Researcher: The target is a Ner winged helix-turn-helix DNA-binding domain-containing protein from Gammaproteobacteria, possibly just one domain of it: MNHDQIKKALHDKGLTFTALAKASGKKYQTLTACSMRKVTSKPCALIIAAGLGMDVNEVFPDVEQYKSKSRKELTTGSLDKAKAALKKANLEVAVA

The starting design is an antibody Fv, numbered sequentially along each chain: VH: QVQLKESGPDLVQPSQTLSLTCTVSGFSLTSYAVHWVRQPPGKGLEWVGTLYLRGKTHYNSALKSRLSISRDTSKNQVFLKLSSLETEDTAMYYCTRFFLGDDGPTAMEYWGQGTSVTVSS VL: DIQMTQTTSSLSASLGDRVTFSCRASQDIRKNLNWYQQKPDGTVKLLIFYSDALLSGVPSRFSGSGSGTDYSLTIANLEQEDFATYFCQQDDSLVYTFGSGTKLEIK

In silico complex, binder last:
């Protein structure tokens, strides 16, 4: 998905990059830069995918660094905190 | 094609005012913040000041009393004026641009080539 | 002002090595830490934004980590082009400050 598609898909779920930043504790600018492909950040990519209810590889099929299945697993603690915060803020978060 | 180019005098005398120009292309000064950064010979990088996309400025505390940063958006130019020059102001001077178009944090994605300034009698 | 400390002024390493650069802030900077590479010709390039976000076009052998006051940059599998000076810089405050830099030299 490109940045405009991600932004629209978040809006269709009643979410914004500002809401994701608040829920996850990530900087708004890092999330938007990740969506725009200006930076590579697997934690931010996972947060965006969680907001969309999609797998990170579905949202970011173009980023090889996100395709790890082995010992280079990203922290699930940050992702779980983001999901819990979105649920508490009365926002729907599909489990990826 | 984002580009920044510094220009100005290469030799100036103590007590004079340094005037540098950063000419930009490939973006609008109303859309991105621009920084001035300097590097004395053989030393590290020192942030000088920032001109934000809405025209507000923030300066290095050590230089604030002698420093003015301004712009001409129609000419795509950012200006640095540093008064009461000292030999310690001898440095390579760079202008740089933030990588996102907002008033948020200012990581410096694009850098000019730099212009060398020597402050000497 | 927030002081940024890079205690090591230079490192020596060989091609293929793994090196780690350290940077310490005088206060919690909440991961608002960027890394820059300066080549010997004076050209400067942003590598890492917000502690660990790798800029597009920067090789994946570069990585950043840290939180609070302690941050690091790691280069795995060193290549010839990686021999340069590395600076950390905080943007937690509107008064931005750089570390003094660590020069990576060929052994």
């Amino acid at each position: 998905m490109n940045h405009d598609q991600i932004k629209k898909a978040l809006h269709d779920k009643g979410l914004t990059f500002t809401a994701l930043a608040k829920a996850s504790g990530k900087k708004y600018q890092t999330l938007t830069a990740c969506s725009m492909r200006k930076v590579t950040s697997k934690p931010c990519a996972l947060i965006i995918a969680a907001g969309l209810g999609m797998d990170v590889n579905e949202v970011f099929p173009d980023v090889e660094q996100y395709k790890s299945k082995s010992r280079k697993e990203l922290t699930t603690g940050s992702l779980d905190k983001a999901k819990a915060a979105l649920k508490k803020a009365n926002l729907e978060v599909a489990v990826a | 094609q984002v580009q920044l180019k510094e220009s100005g005098p290469d030799l100036v005398q103590p007590s004079q005012t340094l005037s540098l120009t950063c000419t930009v292309s490939g973006f609008s000064l109303t859309s991105y913040a621009v920084h001035w950064v300097r590097q004395p010979p053989g030393k590290g990088l020192e942030w000088v000041g920032t001109l934000y996309l809405r025209g507000k400025t923030h300066y290095n505390s050590a230089l604030k009393s002698r420093l003015s940063i301004s712009r001409d958006t129609s000419k795509n130019q950012v200006f640095l004026k540093l008064s009461s020059l000292e030999t310690e102001d001898t440095a390579m001077y760079y202008c740089t641009r933030f990588f996102l178009g907002d008033d948020g944090p200012t990581a410096m994605e694009y850098w000019g080539q730099g212009t060398s300034v020597t402050v000497s009698s | 002002d927030i002081q940024m400390t890079q205690t090591t002024s230079s490192l020596s390493a060989s091609l293929g090595d793994r090196v780690t650069f350290s940077c310490r802030a005088s206060q919690d900077i909440r991961k608002n830490l960027n890394w820059y590479q300066q080549k010997p010709d004076g050209t400067v390039k942003l590598l890492i934004f917000y502690s660990d976000a790798l800029l597009s076009g920067v090789p994946s052998r570069f990585s950043g980590s840290g939180s609070g006051t302690d941050y690091s940059l790691t280069i795995a599998n060193l290549e010839q082009e990686d021999f340069a000076t590395y600076f950390c810089q905080q943007d937690d405050s509107l008064v931005y400050t750089f570390g003094s830099g660590t020069k990576l030299e060929i052994k």

How does it sit?

Modeller: All structures, and every verdict on whether an edit helps, harms or preserves binding, are computed rather than measured. The Fv covers a target helix and its flanking loops. In CDR-H3, VH F99 rests on target A33 and K38, VH L100 meets Q29 and M36, and VH E109 forms a salt bridge with K38.

VL F49 and Y50 lie against target K27 and T30, with F49 also reaching Q29. VL N32 hydrogen-bonds to K27, while VL K31 sits near the similarly charged K26. In CDR-L2, VL A53 and L55 touch target V39, and VL L54 and S56 pair backbone to backbone with T40 and K38, respectively.

Researcher: What does VL L54->F do?

Modeller: Predicted affinity decreases. The leucine's contact is a main-chain hydrogen bond to target T40, and with phenylalanine no reliable pose emerges. A bulky ring may disturb that pairing.

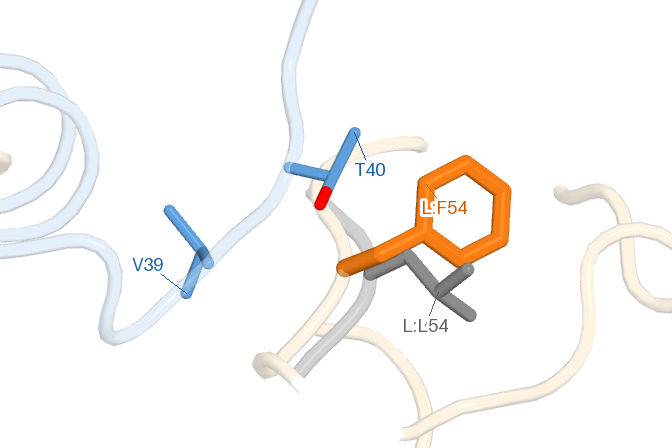
VL L54->F near target V39 and T40, overlaid on the earlier pose, with the old side chain gray, the new one orange and target residues blue. The close-ups each come from a single predicted structure, whose polar contacts are dashed; the text goes by what most predictions agree on, which may be fewer bonds.

Researcher: And VL L54->P?

Modeller: The modelled interface improves, making this the best design so far. The backbone bond to target T40 survives, VL F49 reaches V39, and VL K31 no longer sits close to K26. Proline restricts the backbone and may hold CDR-L2 in a shape suited to pairing.

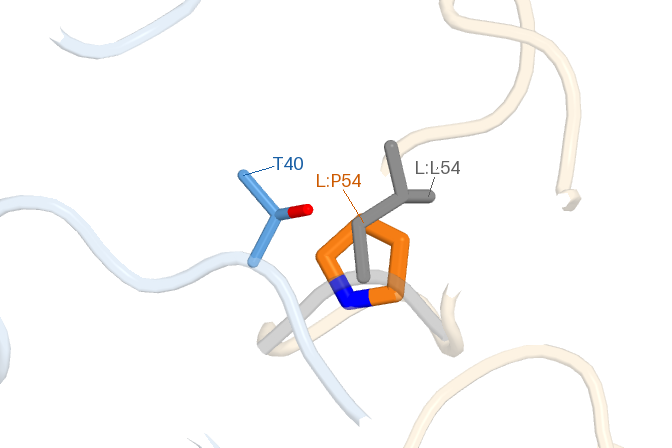
VL L54->P beside target T40.

Researcher: What about VH F98->S in CDR-H3?

Modeller: It is computed to be favorable and is carried forward. The phenylalanine lies against target Q29, whereas serine makes no lasting contact. Neighboring VH F99 gains a backbone hydrogen bond to K38 and contact with V39, so the smaller residue may let the loop settle differently. There are costs: VH L100 leaves M36, VL F49 leaves V39, VH Y110 loses a hydrogen bond to K38, and positive VH R97 approaches that lysine.

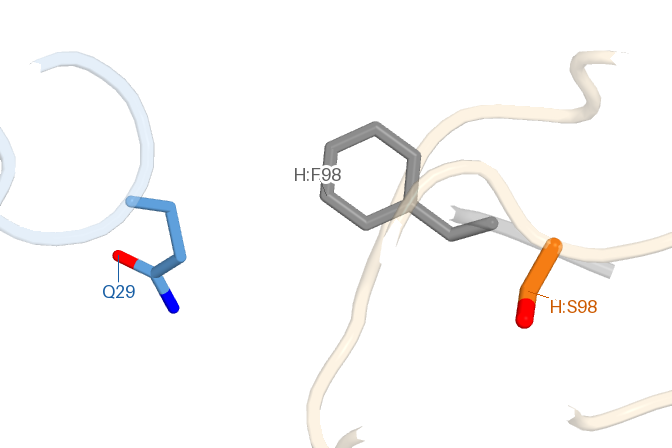
VH F98->S with target Q29.

Researcher: How does VL A53->I compare?

Modeller: It is expected to reduce affinity, so alanine stays. Alanine touches only target V39, while isoleucine also reaches T30 and S41. The added contacts don't explain the decline, though a branched side chain could crowd the neighboring backbone pairing.

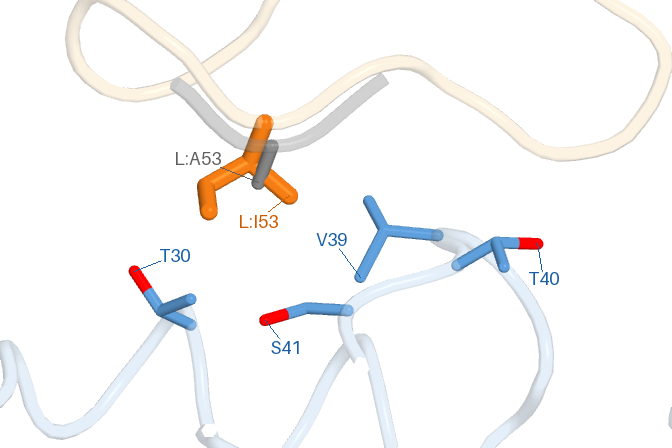
VL A53->I among target T30, V39, T40 and S41.

Researcher: Suppose VL Y50->L, L55->G and D91->L come together.

Modeller: The modelled interface deteriorates sharply, and the variant has no dependable placement. Beforehand, the tyrosine rests on target K27 and T30, the leucine grazes K38 and V39, and the CDR-L3 aspartate brushes K27. Losing an acid near a lysine or loosening CDR-L2 could matter, but the effects can't be separated.

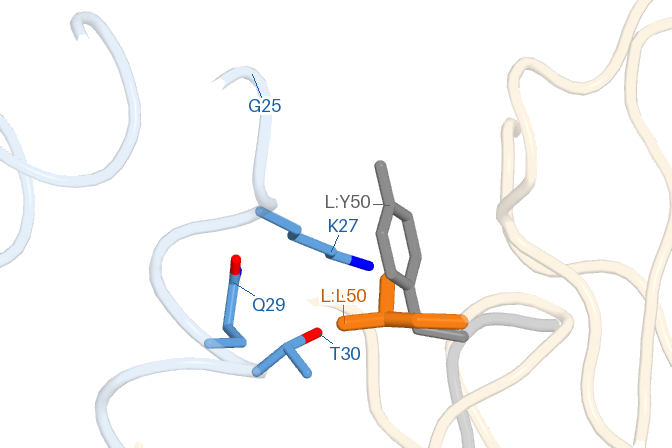
VL Y50->L near target K27, Q29 and T30, overlaid on the earlier pose.

Researcher: What happens with VL P54->H?

Modeller: Predicted affinity decreases steeply. Proline pairs with the backbone of target T40, but histidine leaves the pose uncertain. Together with the phenylalanine result, this suggests that aromatic rings fit poorly here.

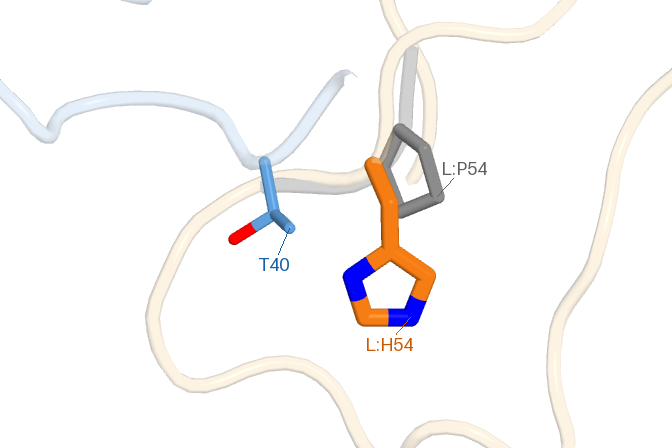
VL P54->H beside target T40.

Researcher: How about VH F99->Y with VL F49->R and A53->F?

Modeller: That combination is computed to be strongly unfavorable, with no trustworthy pose. It alters the side chains covering target Q29, T30, A33, K38 and V39 all at once. Arginine brings charge to a packing position in the framework, and phenylalanine adds bulk where isoleucine already fares worse, but neither can be singled out.

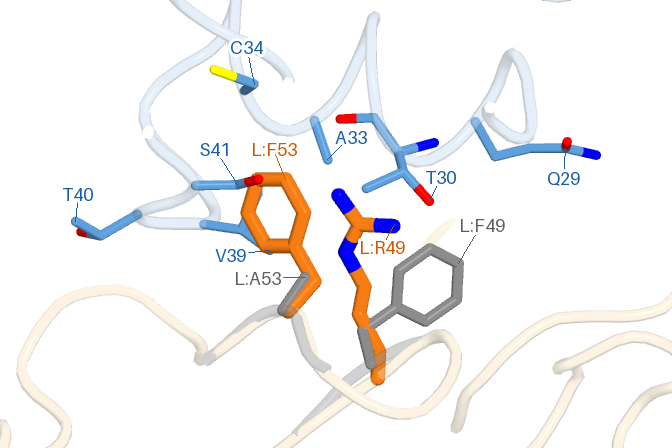
VL F49->R and A53->F near target T30, A33 and V39, overlaid on the earlier pose.

Researcher: And VL Y50->K alone?

Modeller: Predicted affinity increases markedly, and this becomes the best design so far. Lysine keeps the tyrosine's contact with target K27 but gives up T30. VL R30 gains a backbone hydrogen bond to K27 as VL N32 loses its own bond there, VH T106 bonds to Q29, and VL F49 regains V39. Charge hardly explains a lysine beside a lysine; perhaps the slimmer, flexible chain lets its neighbors seat better.

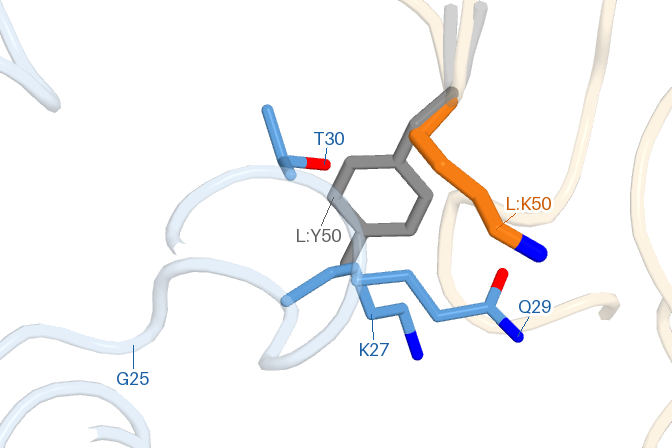
VL Y50->K near target K27, Q29 and T30.

Researcher: What does VL S56->W bring?

Modeller: Predicted affinity is essentially unchanged, and serine stays. Tryptophan keeps the main-chain pairing with target K38 and lies against R37, K38 and V63, but loses serine's hydrogen bond to the R37 backbone. The new packing may just offset that loss.

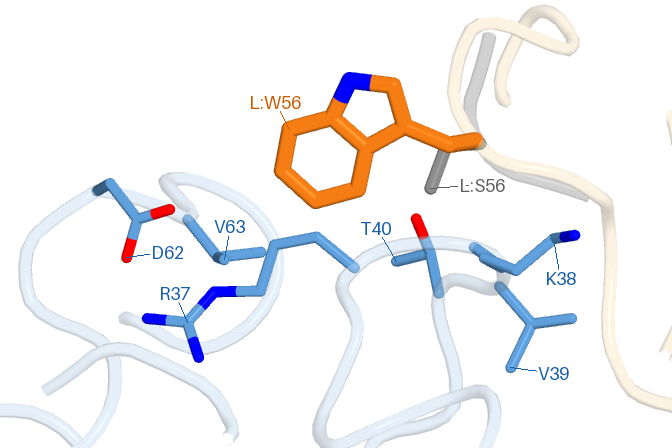
VL S56->W near target R37, K38 and V63.

Researcher: Take VH F99->M, VH G104->K and VL K31->M together.

Modeller: They are expected to enhance affinity, and all are carried forward. VH M99 keeps the backbone bond and packing with target K38 but releases A33 and V39. VL F49 extends to A33, and VH E109 now rests against K38. VH K104 skims Y28, where glycine made no stable contact, and VL M31 gives up a faint touch on K27. VH P105 and T106 lose hydrogen bonds to Q29. Removing a positive charge near the target's lysines might help, but the credit belongs to the set.

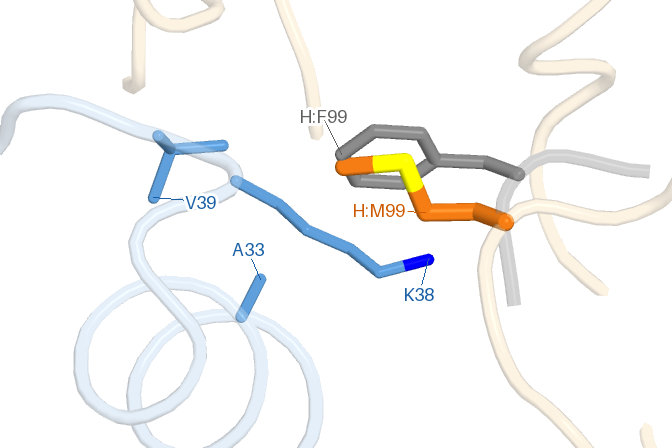
VH F99->M near target A33, K38 and V39.

Researcher: What about VH R97->Q, VH E109->Y and VL L55->E?

Modeller: Predicted affinity decreases greatly, and no convincing pose remains. All the original residues lie near target K38. Glutamine should relieve the arginine's repulsion, but tyrosine cannot make the glutamate's salt bridge, and the new VL glutamate puts charge where leucine grazes V39. The lost bridge is a plausible cause, though it isn't isolated.

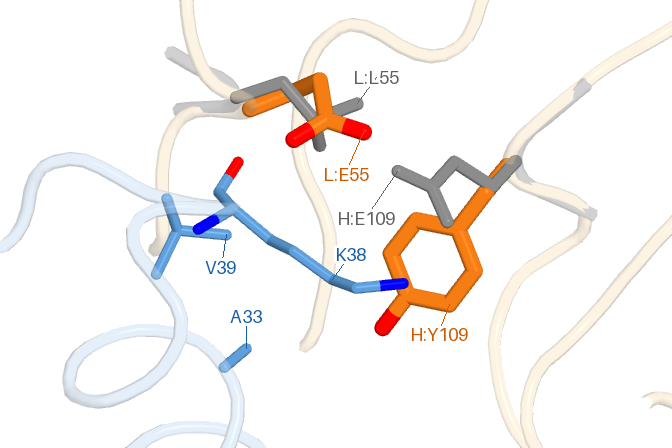
VH E109->Y and VL L55->E near target K38 and V39, overlaid on the earlier pose.

Researcher: And VH L100->Y with VL K50->E and P54->T?

Modeller: The modelled interface deteriorates badly, and the pose moves. VH Y100 keeps target Q29, adds K27 and hydrogen-bonds to T30. VL E50 trades K27 and Q29 for a bond to T30, while VL T54 still pairs with T40. Other contacts appear, but VH M99 loses its hold on K38, which may outweigh them.

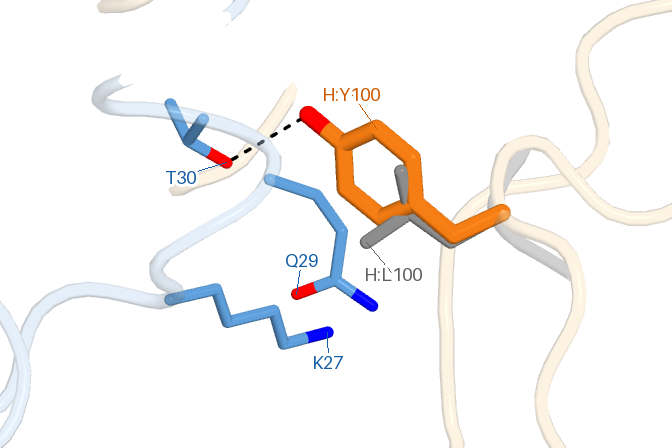
VH L100->Y near target K27, Q29 and T30, with the old binder overlaid on the new pose.

Researcher: How does VL L55->M fare?

Modeller: The modelled interface holds about level, so leucine stays. Both flexible, nonpolar side chains only graze target K38 and V39. Next door, VL S56 swaps its bond to R37 for packing against K38.

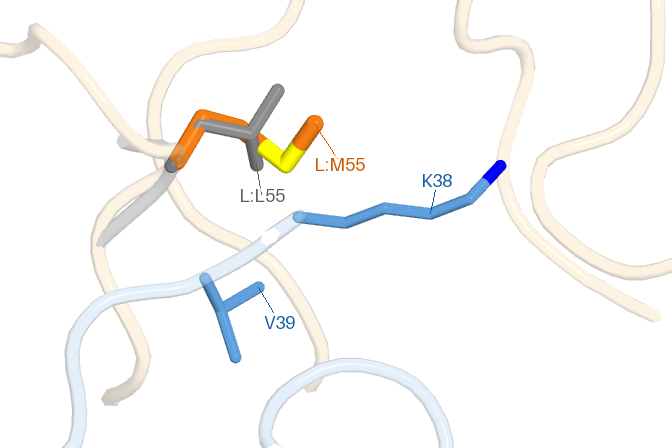
VL L55->M beside target K38 and V39.

Researcher: And VL L55->F?

Modeller: That edit is computed to be highly unfavorable. The ring presses on target K38, which leucine only brushes, and VH M99 loses its backbone bond to that residue. VH P105 and VL K50 gain bonds to Q29, apparently without compensating. The ring may disturb how K38 sits between the chains.

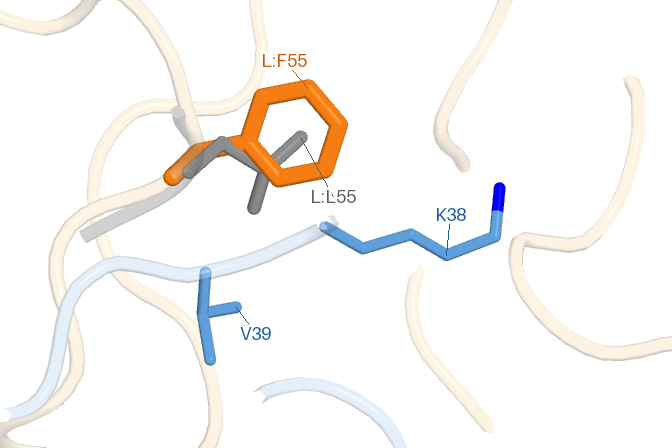
VL L55->F beside target K38 and V39.

Researcher: What of VH E109->Q with VL F49->V and D52->N?

Modeller: These are expected to reduce affinity substantially, and the variant has no reliable pose. The amides remove the charges that pair VH E109 with target K38 and VL D52 with K26. Valine shrinks a side chain spanning Q29, T30, A33 and V39. Any of these could contribute.

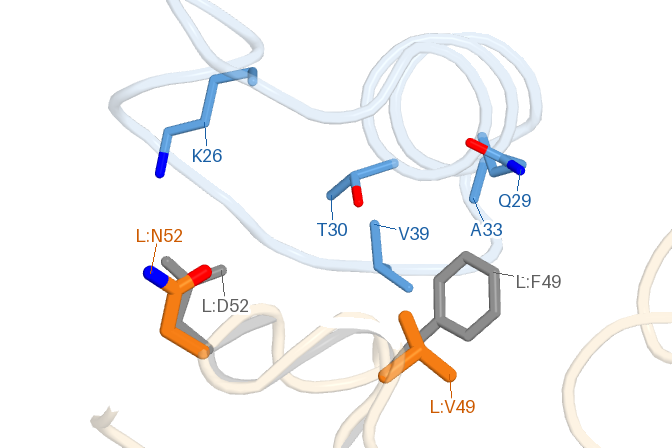
VL F49->V and D52->N near target K26, Q29, T30, A33 and V39, overlaid on the earlier pose.

Researcher: Which design comes out best overall?

Modeller: The one carrying VH F98->S, F99->M and G104->K with VL K31->M, Y50->K and L54->P. Its predicted affinity is far above the starting design's, and its modelled pose is confident: VH: QVQLKESGPDLVQPSQTLSLTCTVSGFSLTSYAVHWVRQPPGKGLEWVGTLYLRGKTHYNSALKSRLSISRDTSKNQVFLKLSSLETEDTAMYYCTRSMLGDDKPTAMEYWGQGTSVTVSS VL: DIQMTQTTSSLSASLGDRVTFSCRASQDIRMNLNWYQQKPDGTVKLLIFKSDAPLSGVPSRFSGSGSGTDYSLTIANLEQEDFATYFCQQDDSLVYTFGSGTKLEIK

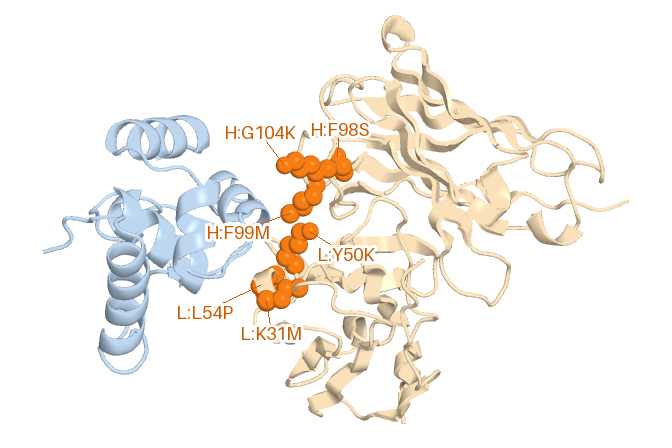
The whole final complex, with the target pale blue, the binder pale orange and side chains that differ from the start as orange spheres.

Researcher: So what does this target want from a binder?

Modeller: The predictions favor backbone pairing with the target's K38 to T40 loop through VL P54 and S56, with K38 also held by VH M99 and E109. They favor small residues at VH 98 and VL 53, lysine over tyrosine at VL 50 beside target K27, and leucine or methionine at VL 55. VL F49 across the helix and the acids at VH 109 and VL 52, facing target K38 and K26, look worth keeping, although they change only in combinations.

The predictions disfavor aromatic rings at VL 54 and 55 and added bulk at VL 53. VL 56 tolerates tryptophan without benefit. Extra contacts alone are no computed advantage, especially when the hold on target K38 suffers.